# Fitting a nanobody to the helical face of DhaM

A phenylalanine, set among methionines and a leucine and bordered by acidic side chains, marks this site on DhaM, the phosphotransferase subunit of the PTS-dependent dihydroxyacetone kinase from Lactococcus lactis subsp. lactis. The binder is a 117-residue nanobody. All structures and binding effects here are computed, not measured.

Target sequence: MTYGIVIVSHSPEIASGLKKLIREVAKNISLTAIGGLENGEIGTSFDRVMNAIEENEADNLLTFFDLGSARMNLDLVSEMTDKELTIFNVPLIEGAYTASALLEAGATFEAIKEQLEKMLIEK

Starting nanobody: EVQLVESGGGLVQPGRSLTLSCAASGSIDANDPAGWYRQAPGKQRELVAAIYSSGTNYADSVKGRFTISRDNAKNSIYLQMNSLRPEDTALYYCARFRRRSKGRSYWGQGTQVTVSS

Modelled complex:
């Protein structure tokens, strides 16, 4: 049973910067990050989100997003993929960072989920 | 081969309503997810409404005004658009997606909705 992290942002710069930040503390986890549209503009792309989910090597993905329209693409991809997606309504930076650090340290999915529950927000 | 044909677009005044229809020809699974996208001039295509086996979801900009539905007997999905605004002006596309297919999708040619006084 494999777990990975997926980051979806409306901004290519937010996605790439957050991935770089996470890699400083979580070098070995399966992590994919996508932001923006195909042309690099602000937004989310179904195709790019689908690719990020399928390219992640893990079978069970903890997913994090910045704004509500990114959630719509994640919900749609969740119906289309064979992978198990969990979508967290938590702050993007703190949530993804915390989950990634815990996963790198060998925490169980249940332990990670418990920590993230302390951060829940309405999005 | 699956083909999708949208209809119901047109020119309307702000505050009015339109119903878009999307009929599928060919073999399609009634439980596959479906959605309505729109593309305004100079902008990228955005998902505005989606319907799944377990429910529906909407972009914030259309919540409370747009309703997606489907009629499996007619292989059709619909978008009821109420309280239309000029910013809803776009080419609207119907899309269908194959469950557990790594992103296989089917698209219509689009129907134009123009909201102007």
């Amino acid at each position: 049973m494999t777990y990975g992290i997926v980051i979806v942002s409306h901004s290519p710069e937010i996605a790439s910067g957050l991935k770089k930040l996470i890699r400083e503390v979580a070098k070995n986890i399966s992590l994919t990050a996508i932001g923006g549209l195909e042309n690099g503009e602000i937004g989310t792309s179904f195709d790019r989100v689908m690719n990020a989910i399928e390219e992640n090597e893990a079978d069970n993905l903890l997913t994090f997003f910045d704004l509500g329209s990114a959630r719509m693409n994640l919900d749609l991809v969740s119906e289309m993929t064979d992978k198990e997606l969990t979508i967290f309504n938590v702050p993007l930076i703190e949530g993804a960072y915390t989950a990634s650090a815990l996963l790198e340290a060998g925490a169980t999915f249940e332990a990670i989920k418990e920590q993230l529950e302390k951060m829940l927000i309405e999005k | 081969e699956v083909q999708l044909v949208e209809s119901g677009g047109g020119l309307v005044q702000p505050g009015r309503s339109l119903t878009l229809s999307c009929a599928a020809s060919g073999s399609i699974d009634a439980n596959d997810p479906a959605g309505w996208y729109r593309q305004a001039p100079g902008k990228q295509r955005e998902l505005v409404a989606a319907i799944y086996s377990s429910g529906t979801n909407y972009a914030d900009s259309v919540k409370g005004r747009f309703t997606i539905s489907r009629d499996n007997a007619k292989n059709s999905i619909y978008l009821q658009m109420n309280s239309l605004r000029p910013e809803d002006t776009a080419l609207y596309y119907c899309a269908r997606f194959r469950r557990r297919s790594k992103g296989r999708s089917y698209w219509g040619q689009g129907t134009q909705v123009t909201v102007s006084s």

Numbering is sequential along each chain, not by an antibody scheme. Initially, the binder's CDR3 rests Phe97 on target Phe46, Leu76 and Met80, while CDR1 and CDR2 lie along the helix bearing target Met72, Asp75, Leu76 and Glu79. Each step changes the template, the best nanobody so far.

## Step 1: proline 33 to tyrosine, asparagine 57 to methionine, alanine 59 to tryptophan

Together these changes are predicted to destabilize the complex. Pro33 in CDR1 sits against target Leu76 and Glu79, and both CDR2 positions lie by target Met72. Three larger side chains may crowd the helix, but the variant cannot be placed reliably.

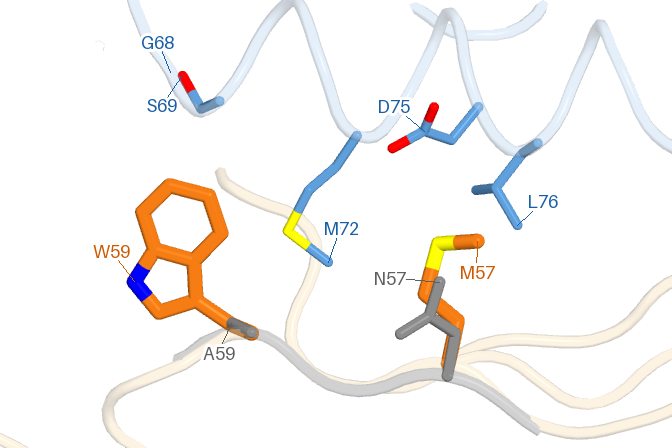
Asparagine 57 to methionine and alanine 59 to tryptophan near target Met72, Asp75 and Leu76, with the old binder overlaid on the new pose (old side chains gray, new orange, target blue). Dashes in these pictures mark polar contacts in a single prediction; the text counts only contacts that most of the models share.

## Step 2: tyrosine 52 to phenylalanine, phenylalanine 97 to valine, glycine 103 to valine

The calculation strongly disfavors this set. Binder Tyr52, lying on target Asp75, Leu76 and Glu79, loses its hydroxyl, and CDR3 loses a flexible glycine and the Phe97 ring. Valine may be too short to cover the hydrophobic patch, though no dependable pose confirms this.

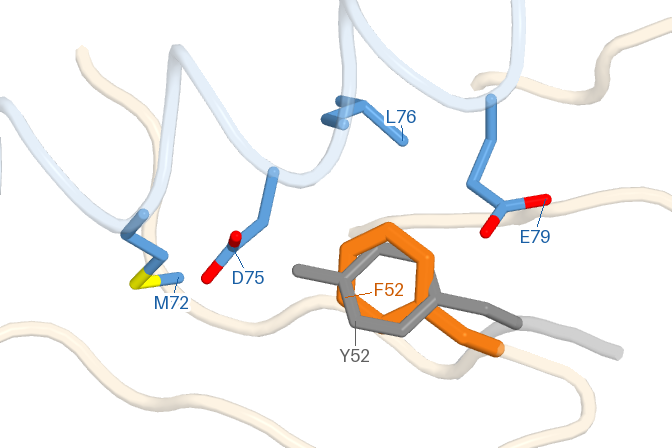
Tyrosine 52 to phenylalanine beside target Asp75, Leu76 and Glu79.

## Step 3: serine 101 to tyrosine

Predicted affinity is essentially unchanged, so the template stays. This CDR3 position gives up its backbone hydrogen bond with target Met80, and tyrosine finds no lasting partner. Other contacts shift, and gains such as a hydrogen bond from binder Tyr37 to target Asn73 may offset the losses.

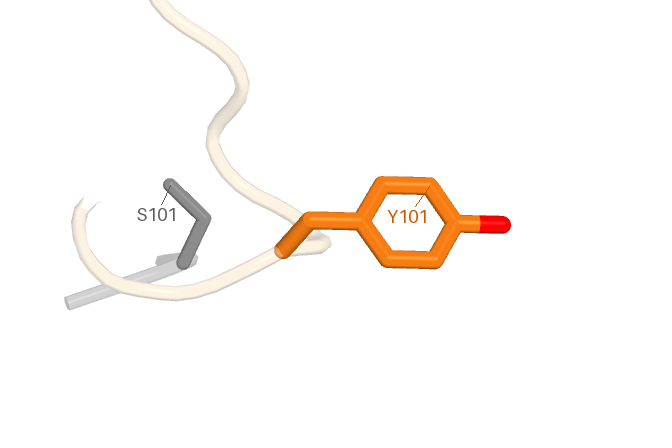
Serine 101 to tyrosine, with the old binder overlaid on the new pose and no target residue near enough to draw.

## Step 4: asparagine 57 to valine, phenylalanine 97 to valine, lysine 102 to arginine

This combination is expected to reduce affinity sharply. The original residues touch target Met72, the hydrophobic patch and target Glu54, respectively. Losing the Phe97 ring is again a suspect, but the new binding geometry is uncertain.

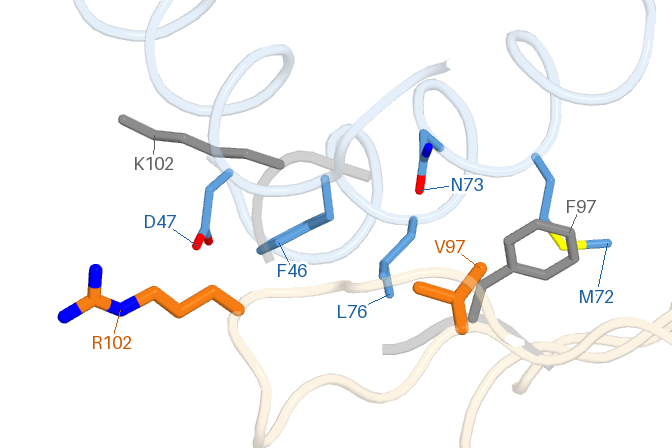
Phenylalanine 97 to valine and lysine 102 to arginine, binders overlaid, with target Phe46, Asp47 and Leu76.

## Step 5: asparagine 57 to tyrosine, serine 101 to phenylalanine, lysine 102 to glutamate

The result is computed to be highly unfavorable. Rings replace small residues beside target Met72 and Met80, and an acid replaces the lysine against target Glu54. Charge repulsion is plausible, although the model settles on no trustworthy arrangement.

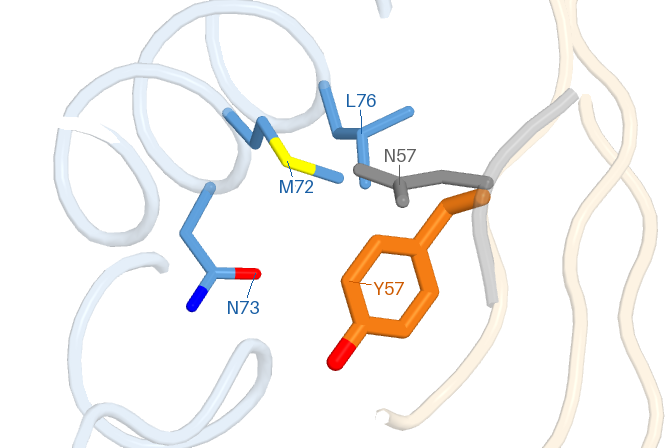
Asparagine 57 to tyrosine, binders overlaid, near target Met72, Asn73 and Leu76.

## Step 6: proline 33 to methionine, alanine 59 to methionine, arginine 104 to leucine

These changes are predicted to destabilize the complex greatly. In the template, Ala59 and Arg104 only graze target Met72 and Met80, whereas Pro33 is seated on the helix. Replacing the proline may cost most, but the variant's contacts cannot be assigned.

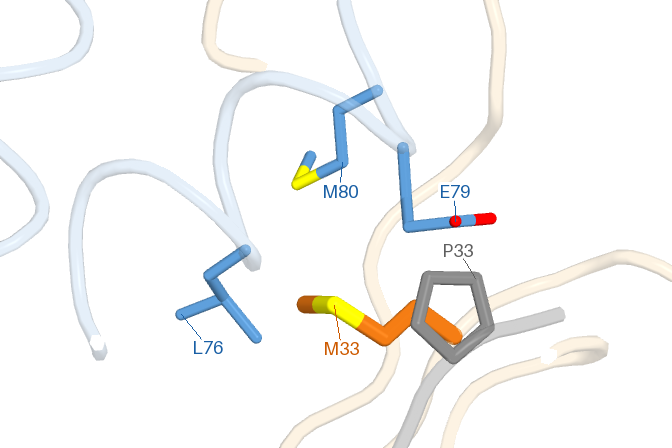
Proline 33 to methionine beside target Leu76, Glu79 and Met80.

## Step 7: tyrosine 52 to leucine, serine 53 to proline, lysine 102 to arginine

The calculation is indifferent, and the starting nanobody remains the template. In CDR2, Leu52 keeps target Asp75 and Leu76 while Pro53 takes over the contact with Glu79. Binder Arg102 adds a salt bridge to target Glu54, but binder Arg100 leaves target Asp82, so gains and losses may cancel.

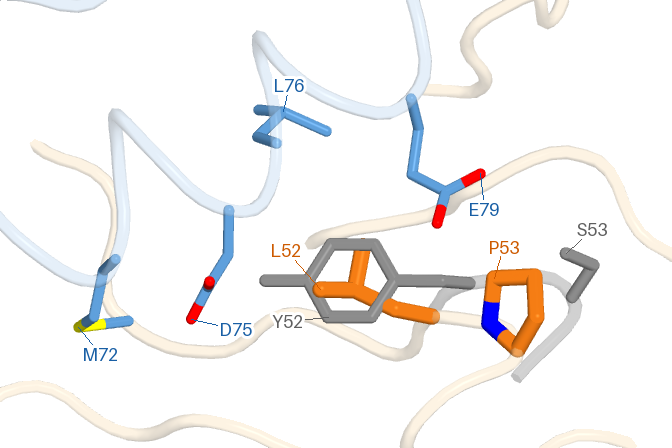
Tyrosine 52 to leucine and serine 53 to proline along target Asp75, Leu76 and Glu79.

## Step 8: tyrosine 52 to leucine, serine 53 to arginine, serine 105 to arginine

This trio is expected to enhance affinity and becomes the template. Binder Leu52 retains the tyrosine's partners. Where serine only brushes target Glu79, Arg53 lies against it and offers a backbone hydrogen bond. In CDR3, Arg105 turns an idle position into one that leans on target Phe46 and forms a salt bridge with Asp47.

Arginine plausibly suits this border because its long stem can cover a ring while its charged tip meets an acid. No single change can take the credit, however.

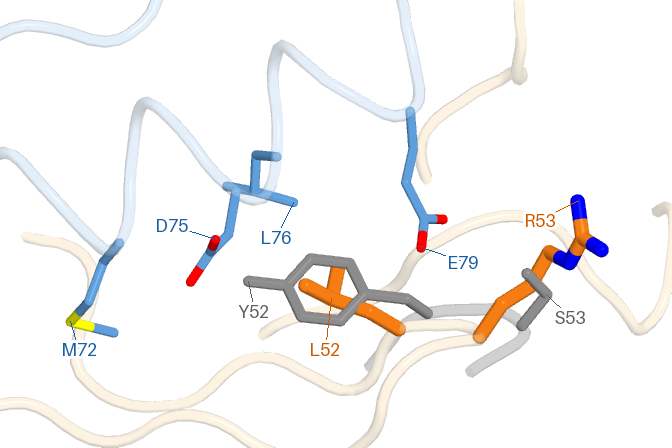
Tyrosine 52 to leucine and serine 53 to arginine along target Asp75, Leu76 and Glu79.

## Step 9: phenylalanine 97 to valine, lysine 102 to arginine, glycine 103 to arginine

Against the new template, this variant is computed to be unfavorable. The nanobody shifts: its Val97 reaches only target Met80, and its Arg102 loses the lysine's contacts with target Met50, Glu54 and Met80. Binder Arg103 hydrogen-bonds to the target backbone at Ser78, Thr81 and Lys83, apparently without making up the difference.

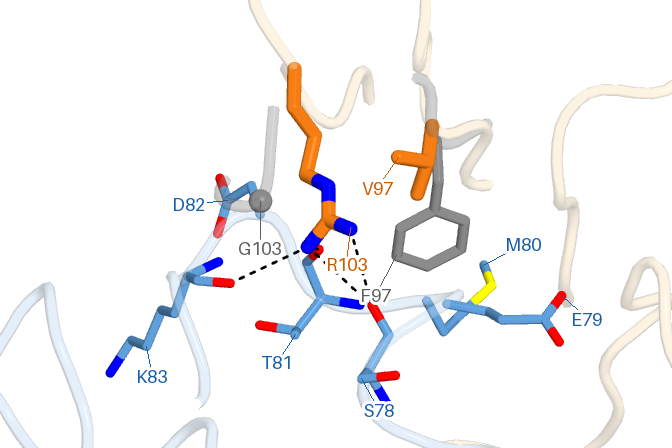
Glycine 103 to arginine and phenylalanine 97 to valine, binders overlaid, with target Ser78 through Lys83.

## Step 10: aspartate 29 to serine

This CDR1 change is slightly disfavored by the calculation. Neither residue makes a persistent target contact, so any effect seems indirect. Binder Leu52 slips off target Glu79, and backbone hydrogen bonds to target Glu79 and Met80 disappear, which may explain the small cost.

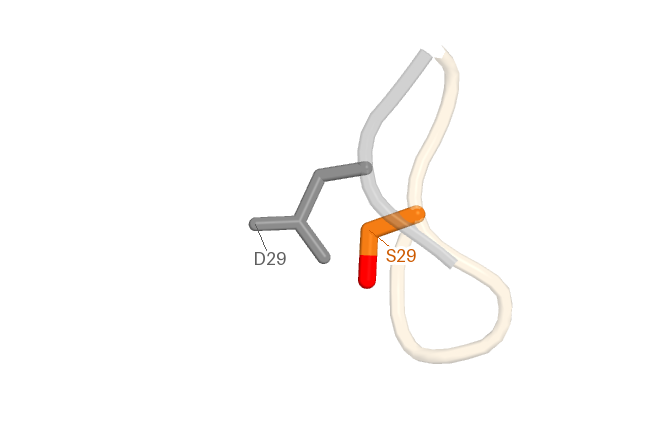
Aspartate 29 to serine, with no target residue near enough to draw.

## Step 11: alanine 30 to serine, asparagine 57 to valine, glycine 103 to lysine

The set is predicted to stabilize the complex, and all three changes carry forward. Their own contacts do not explain why: Ser30 and Lys103 have no steady partner, and Val57 loses the asparagine's hydrogen bond to target Asp75.

The gain may come from their neighbors. Binder Ser54 now hydrogen-bonds to target Glu79, while binder Arg99 moves its salt bridge from target Glu79 to Asp82 and settles against Met80.

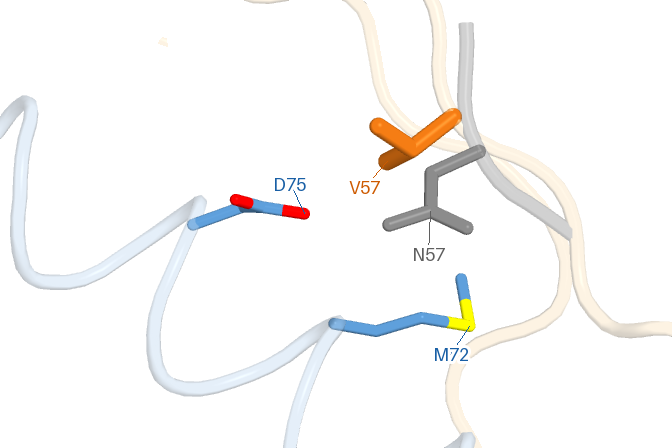
Asparagine 57 to valine beside target Met72 and Asp75.

## Step 12: valine 57 to phenylalanine, phenylalanine 97 to valine, arginine 100 to serine

A large reduction in affinity is expected. The nanobody docks differently, with its Phe57 on target Phe46, its Val97 on target Met80 alone, and its Ser100 lacking even the arginine's light touch on target Asp82. A ring supplied from CDR2 seems not to replace the one removed from CDR3.

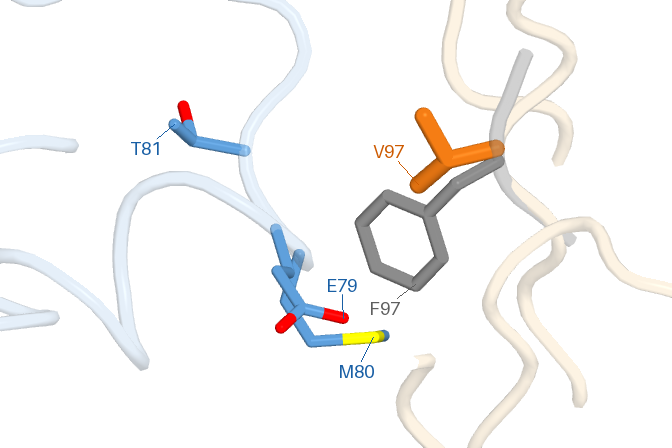
Phenylalanine 97 to valine, binders overlaid, near target Glu79, Met80 and Thr81.

## Step 13: phenylalanine 97 to valine, arginine 99 to leucine, arginine 105 to leucine

These CDR3 changes are heavily disfavored by the calculation. The pose changes, the salt bridges to target Asp82 and Asp47 vanish, and neither Val97 nor Leu105 covers target Phe46. Leucine cannot pair with an acid, so the binder probably loses charge complementarity along with packing.

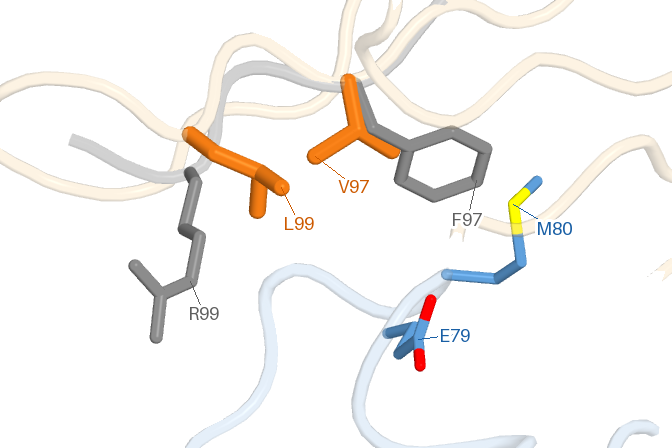
Phenylalanine 97 to valine and arginine 99 to leucine, binders overlaid, near target Glu79 and Met80.

## Step 14: tyrosine 58 to methionine

Computed to be slightly favorable, this CDR2 change joins the template. Either side chain only skims target Met72, but the flanking Val57 and Ala59 now rest on target Asp75 and Met72, respectively. Methionine may let this stretch sit closer to the helix.

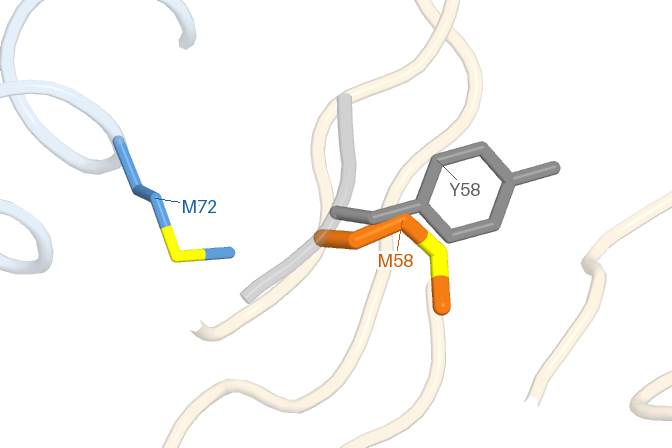
Tyrosine 58 to methionine near target Met72.

## Step 15: leucine 52 to arginine, arginine 53 to asparagine, arginine 105 to phenylalanine

This set is predicted to destabilize the complex severely. Binder Arg52 would bring charge against target Leu76, Asn53 alters a residue bonded to target Glu79, and Phe105 cannot keep the salt bridge to target Asp47. Without a reliable pose, these remain possible causes only.

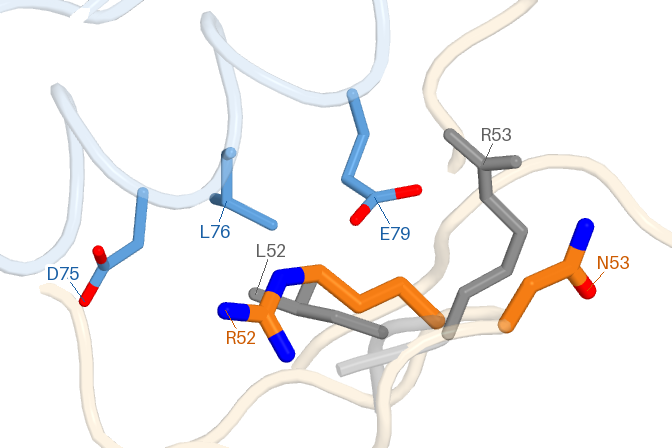
Leucine 52 to arginine and arginine 53 to asparagine beside target Asp75, Leu76 and Glu79.

## Step 16: proline 33 to methionine

On its own, this change is expected to reduce affinity greatly. The proline sits on target Leu76 and Met80, whereas methionine trades Leu76 for Glu79, and binder Phe97 comes off target Phe46. The longer side chain probably disturbs the neighboring hydrophobic packing.

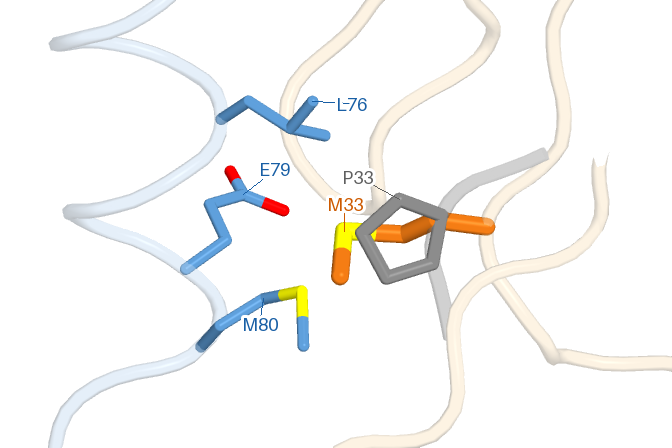
Proline 33 to methionine with target Leu76, Glu79 and Met80.

## What DhaM wants from a binder

The best design is the template from step 14, which also carries the changes of steps 8 and 11. Its predicted binding is far better than the start's, with moderate confidence in the modelled interface.

Final nanobody: EVQLVESGGGLVQPGRSLTLSCAASGSIDSNDPAGWYRQAPGKQRELVAAILRSGTVMADSVKGRFTISRDNAKNSIYLQMNSLRPEDTALYYCARFRRRSKKRRYWGQGTQVTVSS

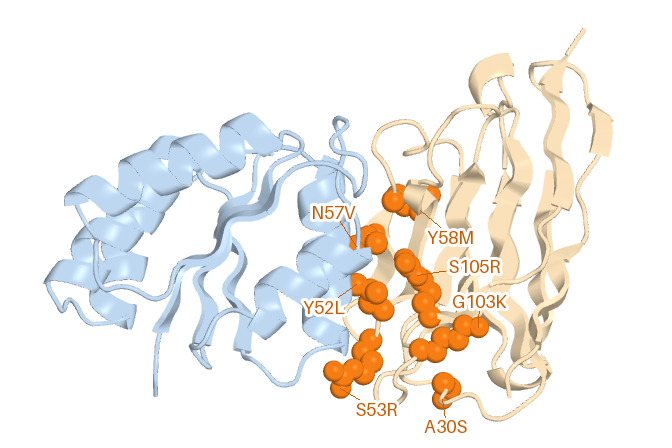
The final complex, with the target pale blue, the binder pale orange and side chains that differ from the start as orange spheres.

The predictions favor a hydrophobic center, with compact Pro33 and aromatic Phe97 together covering target Phe46, Leu76 and Met80. Along the helix, they favor modest nonpolar side chains at binder positions 47, 52, 57 and 59, with hydrogen bonds from Arg53's backbone and Ser54 to target Glu79. At the acidic edges, long positive side chains fit: binder Arg105 pairs with target Asp47, and binder Arg99 with target Asp82.

The calculations argue against enlarging position 33, where methionine alone is very costly. Every variant with valine at 97 also fares worse, as does each that replaces Arg105 with a hydrophobic residue, although those changes always come with others and their individual costs remain inferred.